The binder covers a surface made of a helical patch, rich in nonpolar side chains, and the loop at the C-terminal end of the target, a DUF4913 domain-containing protein from Pseudoclavibacter terrae.

Target: MRGRCCVTDWGEDEPELDAAFAPDPDDETSAEPEPRKTYYANLDEFVRLYLREAYARPINGRTRVWAAEWWKYPEAVIRLDALWRAWEHLRLEPRTGMSVWFRDHADHHMQVLMDPDGPFSAADPTSATNLATRGQRLPYDPPPTKLY

Starting binder, a 75-residue minibinder: SEEEQEEVLELFPFVLDVARGLARRASGERREAFERQVRELEAMEDAYRANPDEIDPEDLFEDLRRRRRELLALV

The predicted pose of the binder on its target:
């Protein structure tokens, strides 16, 4: 596990709290699998609490773009979901998991997402809500309450 | 409650927009399938507005999230 951004021993994002807080597994009755405990309850938590800080980059609207309302962009949602699910799996491999996650998943998808011609190309590149300077986390606005 | 009703109704556009986008880009039988999903979602929304007490909002939240997730996988 990576250091403090992945520490589970004090944060409200601990798997035990997440399991209790996210009582909403997509479990159709009869084939009730053992629910895999996830560190984050859903994609929104992963984006909000981990990704926007762990992969923060200056977003100037010209060479890198981003949308605070990421949940409005279908391809972005698909790529971010893939990143989250890969992270949940790879964080459990202590020797190479996070290295593989960055190399094989995050660096590729984030480069695509931040491309001015990529999935966020329709986001307003001049809106302050879609910009980030050095030291700022990636832009983020919460989705509608029950979307996640 | 009224708040839960508003939350349900707020979700419908997010599912409908994906389905409508898929329908616009598809043709033939694929388009017809997505257009049927759009009509089903519109009917679900209309039915809910008419009789919100007939459906547990939690069941509808789950259904709408599932439908959105499934539709997004087809983009």
């Amino acid at each position: 596990m990576r250091g403090r951004c992945c520490v589970t021993d004090w944060g409200e994002d601990e798997p035990e709290l997440d399991a209790a807080f996210a009582p909403d597994p997509d479990d159709e009755t009869s084939a009730e699998p053992e629910p895999r405990k996830t560190y984050y309850a859903n994609l929104d938590e992963f984006v909000r609490l981990y990704l926007r800080e762990a992969y923060a980059r200056p977003i100037n609207g010209r060479t890198r773009v981003w949308a605070a309302e990421w949940w409005k962009y279908p391809e972005a949602v698909i790529r971010l979901d893939a990143l989250w699910r890969a992270w949940e799996h790879l964080r459990l491999e202590p020797r190479t998991g996070m290295s593989v996650w960055f190399r094989d998943h995050a660096d590729h998808h984030m480069q695509v997402l931040m491309d001015p011609d990529g999935p966020f190309s329709a986001a307003d590149p001049t809106s302050a809500t879609n910009l980030a300077t050095r030291g700022q986390r990636l832009p983020y606005d919460p989705p509608p309450t029950k979307l996640y | 409650s009224e708040e839960e009703q508003e939350e349900v109704l707020e979700l419908f556009p997010f599912v409908l927009d994906v389905a409508r986008g898929l329908a616009r880009r598809a043709s033939g039988e694929r388009r017809e399938a997505f257009e049927r999903q759009v009509r089903e979602l519109e009917a679900m929304e209309d039915a809910y507005r008419a009789n919100p007490d007939e459906i547990d909002p939690e069941d509808l939240f789950e259904d709408l999230r599932r439908r959105r997730r499934e539709l997004l996988a087809l983009v």

The target's patch comprises Trp71, Pro74, Val77 and Ile78, and its tail runs from Pro144 to Tyr148. The binder meets them with helices 1 and 3. The structures and binding effects here, however plausible, are computed rather than measured. Each design edits the running best, initially the starting binder, and edits always refer to binder residues.

The first design combines Glu62Gln and Arg65His in helix 3. Glu62 has no steady contact, while Arg65 hydrogen-bonds to the backbone of the target's Lys146 and lies against Leu147 and Tyr148. According to the prediction, this variant binds far worse than the running best. It cannot be placed reliably on the target, perhaps because histidine is too short to reach that backbone.

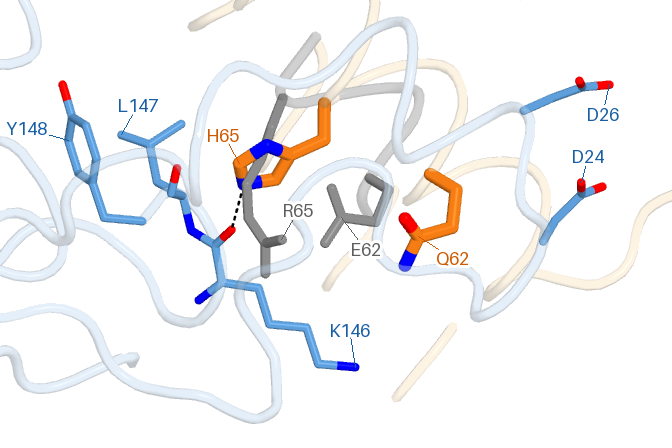
Arg65His and Glu62Gln with the target's Asp24, Asp26 and Lys146 to Tyr148; in close-ups, old side chains are gray, new ones orange and target residues blue. Throughout, dashed lines are the polar contacts of just the one model drawn; the discussion ignores those that don't recur across predictions.

Glu58Ser and Arg68Val come next. Glu58 forms a salt bridge with the target's Lys146; Arg68 hydrogen-bonds to the Trp71 backbone and to Tyr148, and rests on Leu147. As modelled, the pair appears to disfavor binding strongly. No dependable complex emerges. Serine lacks the charge and valine the hydrogen-bonding group, so either could be responsible.

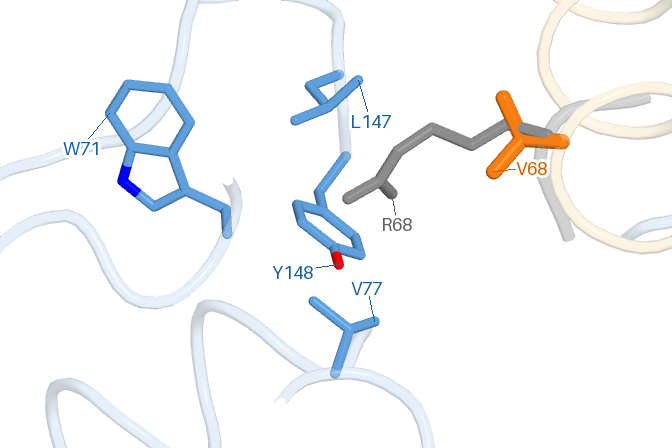
Arg68Val, overlaid on the earlier pose, with the target's Trp71, Val77, Leu147 and Tyr148.

Phe61Tyr and Arg65Phe change two residues that meet the target's Lys146, Phe61 by packing and Arg65 by a backbone hydrogen bond. Relative to the running best, they make the predicted interaction much weaker. The binder's position becomes uncertain. A phenyl ring can pack but cannot donate that hydrogen bond, which may be the problem.

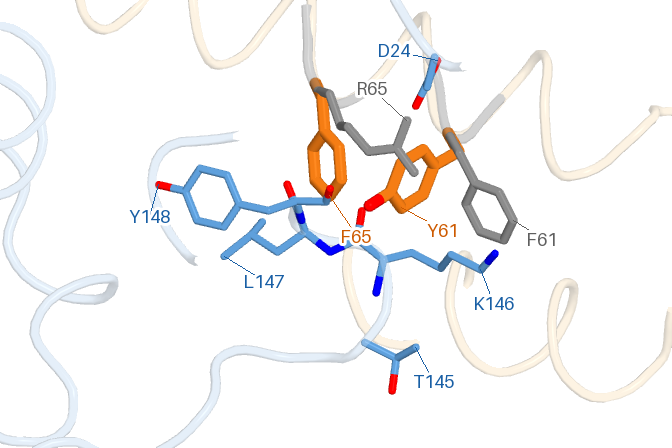
Arg65Phe and Phe61Tyr, overlaid on the earlier pose, with the target's Asp24 and Thr145 to Tyr148.

Phe61Glu is paired with Leu72Val. Phe61 leans on the target's Lys146, and Leu72 covers Pro74, Val77 and Ile78. Predicted binding roughly holds. The binder shifts: Glu61 still lies against Lys146, Val72 touches Val77 and Asp81, and Glu58 loses its salt bridge. An acid beside lysine and a smaller nonpolar residue on the patch seem tolerable together, but the running best is unchanged.

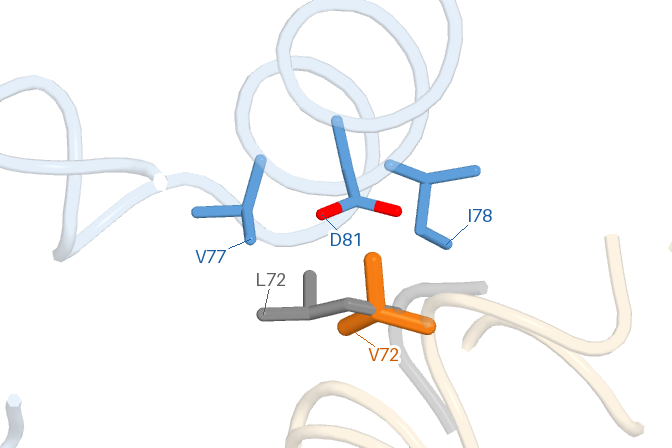
Leu72Val with the target's Val77, Ile78 and Asp81, the old binder overlaid on the new pose.

Glu62Asn and Arg68Met replace a residue with no lasting contact and the arginine linking the target's Trp71 and Tyr148. What this variant does to computed binding is reduce it sharply. Its placement is unresolved. Methionine keeps much of arginine's length without its polar tip, suggesting that packing alone may not suffice here.

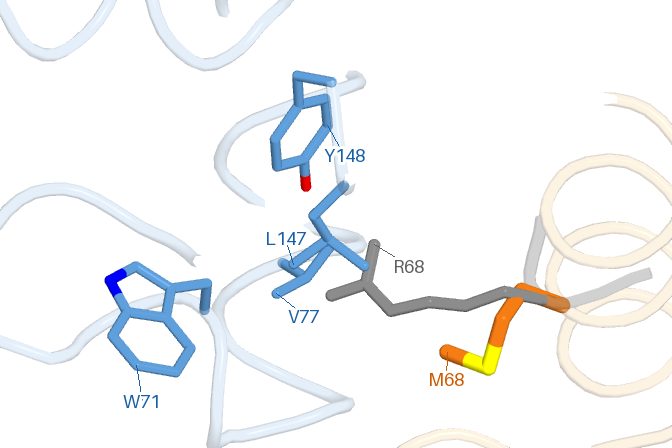
Arg68Met, overlaid on the earlier pose, with the target's Trp71, Val77, Leu147 and Tyr148.

Phe14Met joins Arg68Thr. Phe14, in helix 1, nestles against the target's Trp71, Pro144 and Leu147, and Arg68 also touches Trp71 and Leu147. The variant's predicted affinity sinks far below the running best. No trustworthy arrangement is found, plausibly because a flexible chain and a short one cover this shared surface poorly.

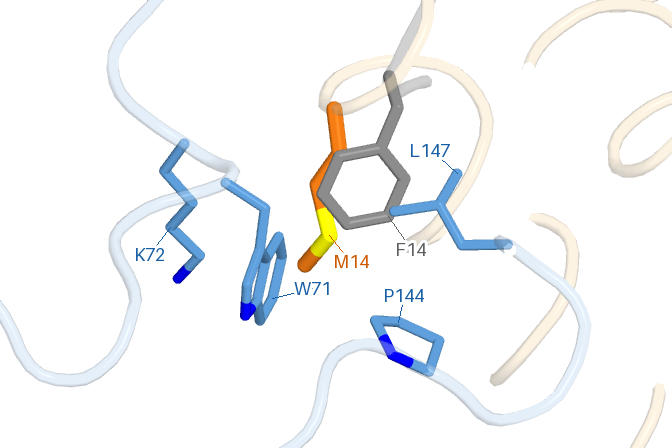
Phe14Met with the target's Trp71, Lys72, Pro144 and Leu147.

In the design with Phe61Val and Arg69Lys, the old phenylalanine rests on the target's Lys146 and the old arginine only grazes Arg85. The prediction has it binding far worse than the running best. There is no clear docking position. Valine is short and a poor helix former, but these modest contacts do not explain so large a loss.

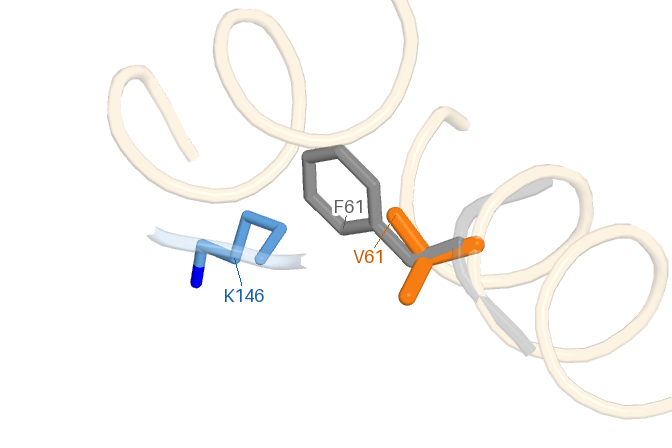
Phe61Val, overlaid on the earlier pose, with the target's Lys146.

Glu62Arg and Leu72Arg alter a position without a regular partner and the leucine on the target's Pro74, Val77 and Ile78. Together they appear to disfavor modelled binding heavily. The complex is poorly defined, possibly because Arg72 brings a charge onto a nonpolar patch.

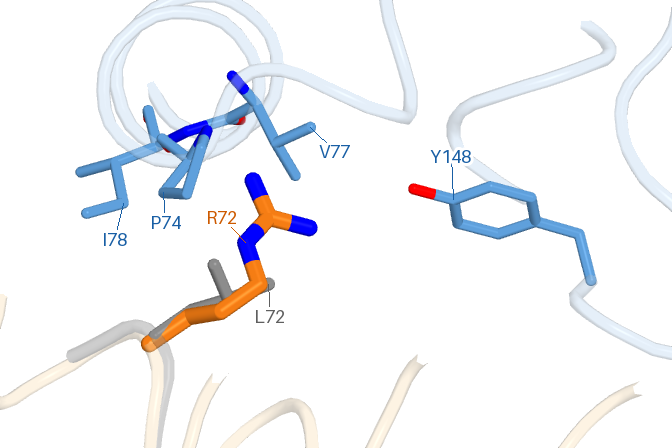
Leu72Arg, overlaid on the earlier pose, with the target's Pro74, Val77, Ile78 and Tyr148.

Phe61Pro and Glu62Tyr are neighbors in helix 3, where only Phe61 steadily touches the target, at Lys146. Against the running best, they leave the computed interaction far weaker. The binder has no settled position. Proline lacks a backbone NH and may distort the helix that carries Arg65 and Arg68.

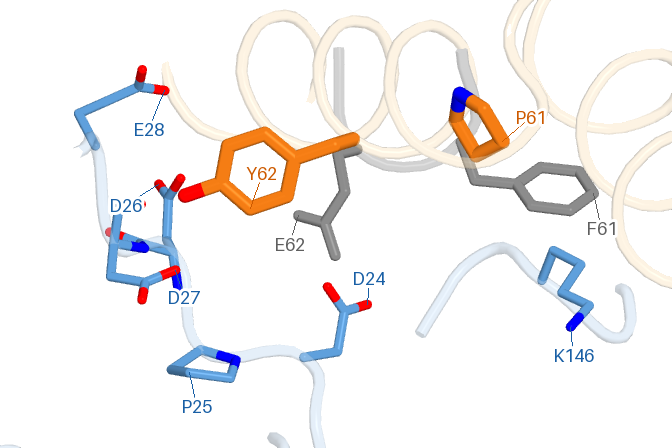
Glu62Tyr and Phe61Pro, overlaid on the earlier pose, with the target's Asp24 to Glu28 and Lys146.

Phe61Leu and Arg68Asn replace the ring on the target's Lys146 and the arginine bonded to Trp71 and Tyr148. Predicted binding worsens. The docking is again uncertain. Asparagine can donate hydrogen bonds but probably falls short of arginine's partners; leucine's share cannot be separated out.

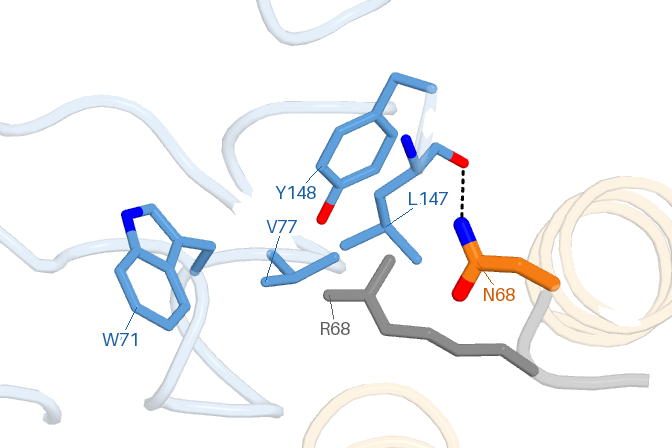
Arg68Asn with the target's Trp71, Val77, Leu147 and Tyr148.

Glu10Asp accompanies Arg68His. Glu10 lies on the target's Pro144, while Arg68 spans Trp71, Leu147 and Tyr148. The expected effect on binding is a large reduction. No reliable contacts can be assigned. Both side chains become shorter, and histidine is mostly uncharged, so lost reach or charge may be the cause.

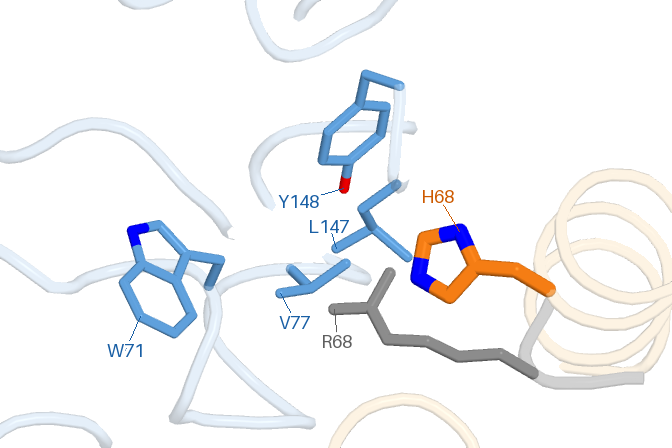
Arg68His with the target's Trp71, Val77, Leu147 and Tyr148.

Leu11Gln and Arg65Glu approach the tail from different helices, both old residues touching the target's Lys146 and Leu147. Modelled affinity probably falls well below the running best. The binding geometry is undetermined. Glutamine makes a nonpolar contact polar, and glutamate cannot donate a hydrogen bond to the backbone; either could hurt.

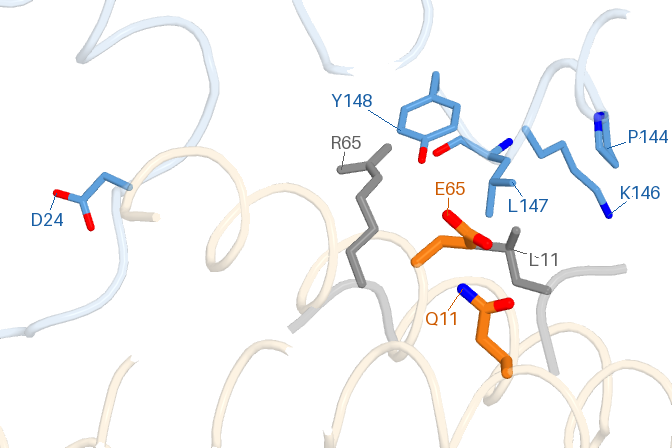
Arg65Glu and Leu11Gln with the target's Asp24, Pro144 and Lys146 to Tyr148.

Arg65Ser and Arg68Gly replace the arginines that hydrogen-bond to the target's backbone at Lys146 and Trp71. This variant is predicted to bind far worse than the running best. It finds no convincing fit, likely because such small residues supply neither those bonds nor the packing on Leu147.

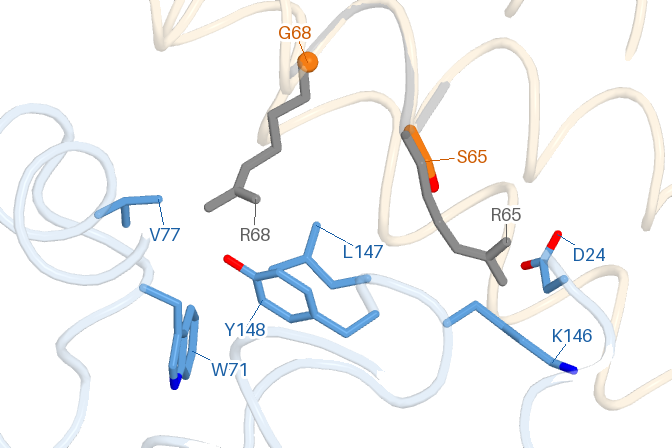
Arg65Ser and Arg68Gly, overlaid on the earlier pose, with the target's Trp71, Val77 and Lys146 to Tyr148.

Leu11Tyr and Arg65Phe put rings where leucine and arginine meet the target's Lys146 and Leu147. In the model, the combination appears strongly unfavorable for binding. Where the binder sits is unclear. As in the other Arg65 variants, losing the backbone bond may matter, and tyrosine could add crowding.

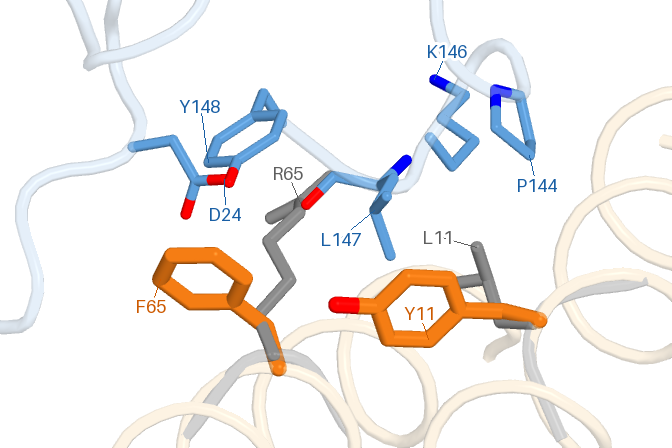
Arg65Phe and Leu11Tyr, overlaid on the earlier pose, with the target's Asp24, Pro144 and Lys146 to Tyr148.

Glu7Asp and Glu10Gly edit helix 1, where Glu7 touches the target's Thr145 and Glu10 touches Pro144. Relative to the running best, they greatly weaken the predicted interaction. The model gives no firm placement. Glycine removes the side chain on Pro144 and may loosen the helix, though the pair leaves the cause open.

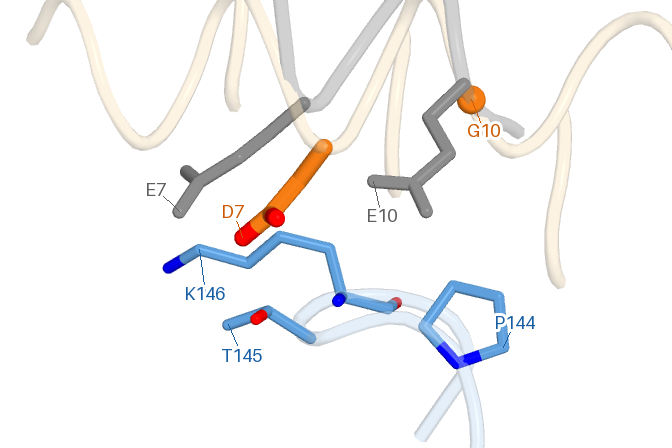
Glu7Asp and Glu10Gly, overlaid on the earlier pose, with the target's Pro144, Thr145 and Lys146.

Val18Gln in helix 1 and Asp59Glu in helix 3 change residues that have no consistent target contact. Computed binding improves greatly. Gln18 brushes the target's Trp71, Lys72 and Pro74, while Glu59 stays clear. The binder shifts, so that its Glu7 forms a salt bridge with Lys146 and its Leu22 rests on Pro74. Glutamine's longer, polar side chain may encourage this seating, although neither edit is tested alone. Both are carried forward in the new running best.

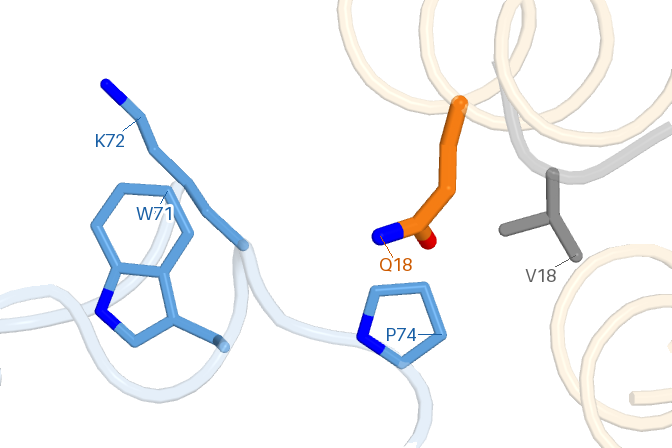
Val18Gln with the target's Trp71, Lys72 and Pro74.

Gln18Phe and Leu72Trp follow. Gln18 lightly touches the target's Trp71, Lys72 and Pro74, and Leu72 now sits on Pro74 and Val77. What the pair does to predicted binding is cut it severely. No credible complex results. The rings may be too bulky around Pro74, and phenylalanine gives up glutamine's polar tip.

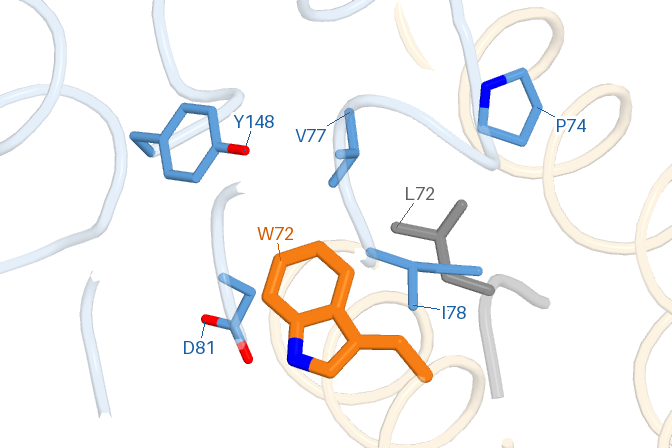
Leu72Trp with the target's Pro74, Val77, Ile78, Asp81 and Tyr148.

Glu7Asp is combined with Phe12Leu. Glu7 lies against the target's Thr145 and Lys146, forming a salt bridge with the latter; Phe12 has no stable contact. Predicted affinity probably rises above the running best. Asp7 keeps the packing without the salt bridge, Leu12 stays off the target, and the binder's Glu10 gains hydrogen bonds to Thr145's side chain and backbone. The shorter acid may let Glu10 settle closer, or Leu12 may act indirectly. Both edits are kept, and the result hints that Glu10Gly drove the earlier loss seen with Glu7Asp.

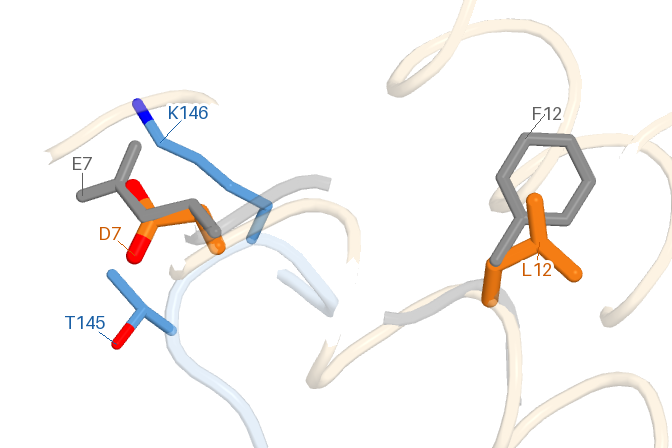
Glu7Asp and Phe12Leu with the target's Thr145 and Lys146.

The overall best carries Glu7Asp, Phe12Leu, Val18Gln and Asp59Glu. It is predicted to bind far better than the start, with a confidently modelled interface in which Gln18 hydrogen-bonds to the backbone of the target's Trp71.

Final binder: SEEEQEDVLELLPFVLDQARGLARRASGERREAFERQVRELEAMEDAYRANPDEIDPEELFEDLRRRRRELLALV

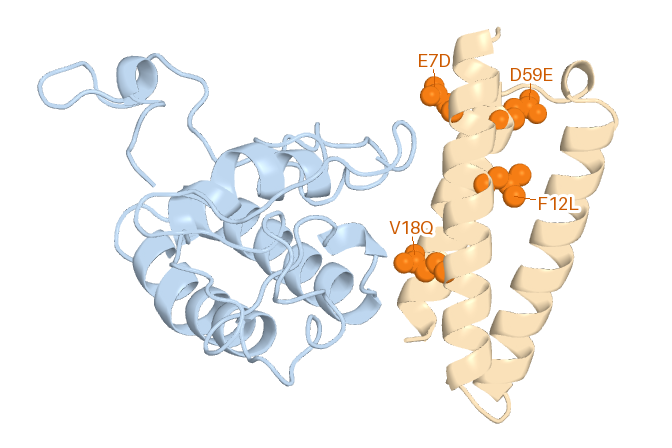
The final complex, with the target pale blue, the binder pale orange and side chains that differ from the start as orange spheres.

The predictions favor a binder that grips the target's tail and helical patch together. Long, hydrogen-bond-donating arginines suit binder positions 65 and 68, reaching the target's backbone at Lys146 and Trp71 while flanking Leu147. Every design replacing either does worse, though always with a second edit. In helix 1, the favored residues are Asp7 and Glu10 beside the target's Thr145, nonpolar Leu11 and Phe14 around Leu147, and polar Gln18 at Trp71. The binder's Leu22, Leu72 and Val75 give the patch around Pro74 modestly sized nonpolar partners. Phe61 covers the target's Lys146, though glutamate is tolerated there alongside Val72, and a salt bridge to that lysine appears dispensable. The predictions argue against charge or large rings at binder position 72, rings at 18, and proline or glycine within the contacting helices.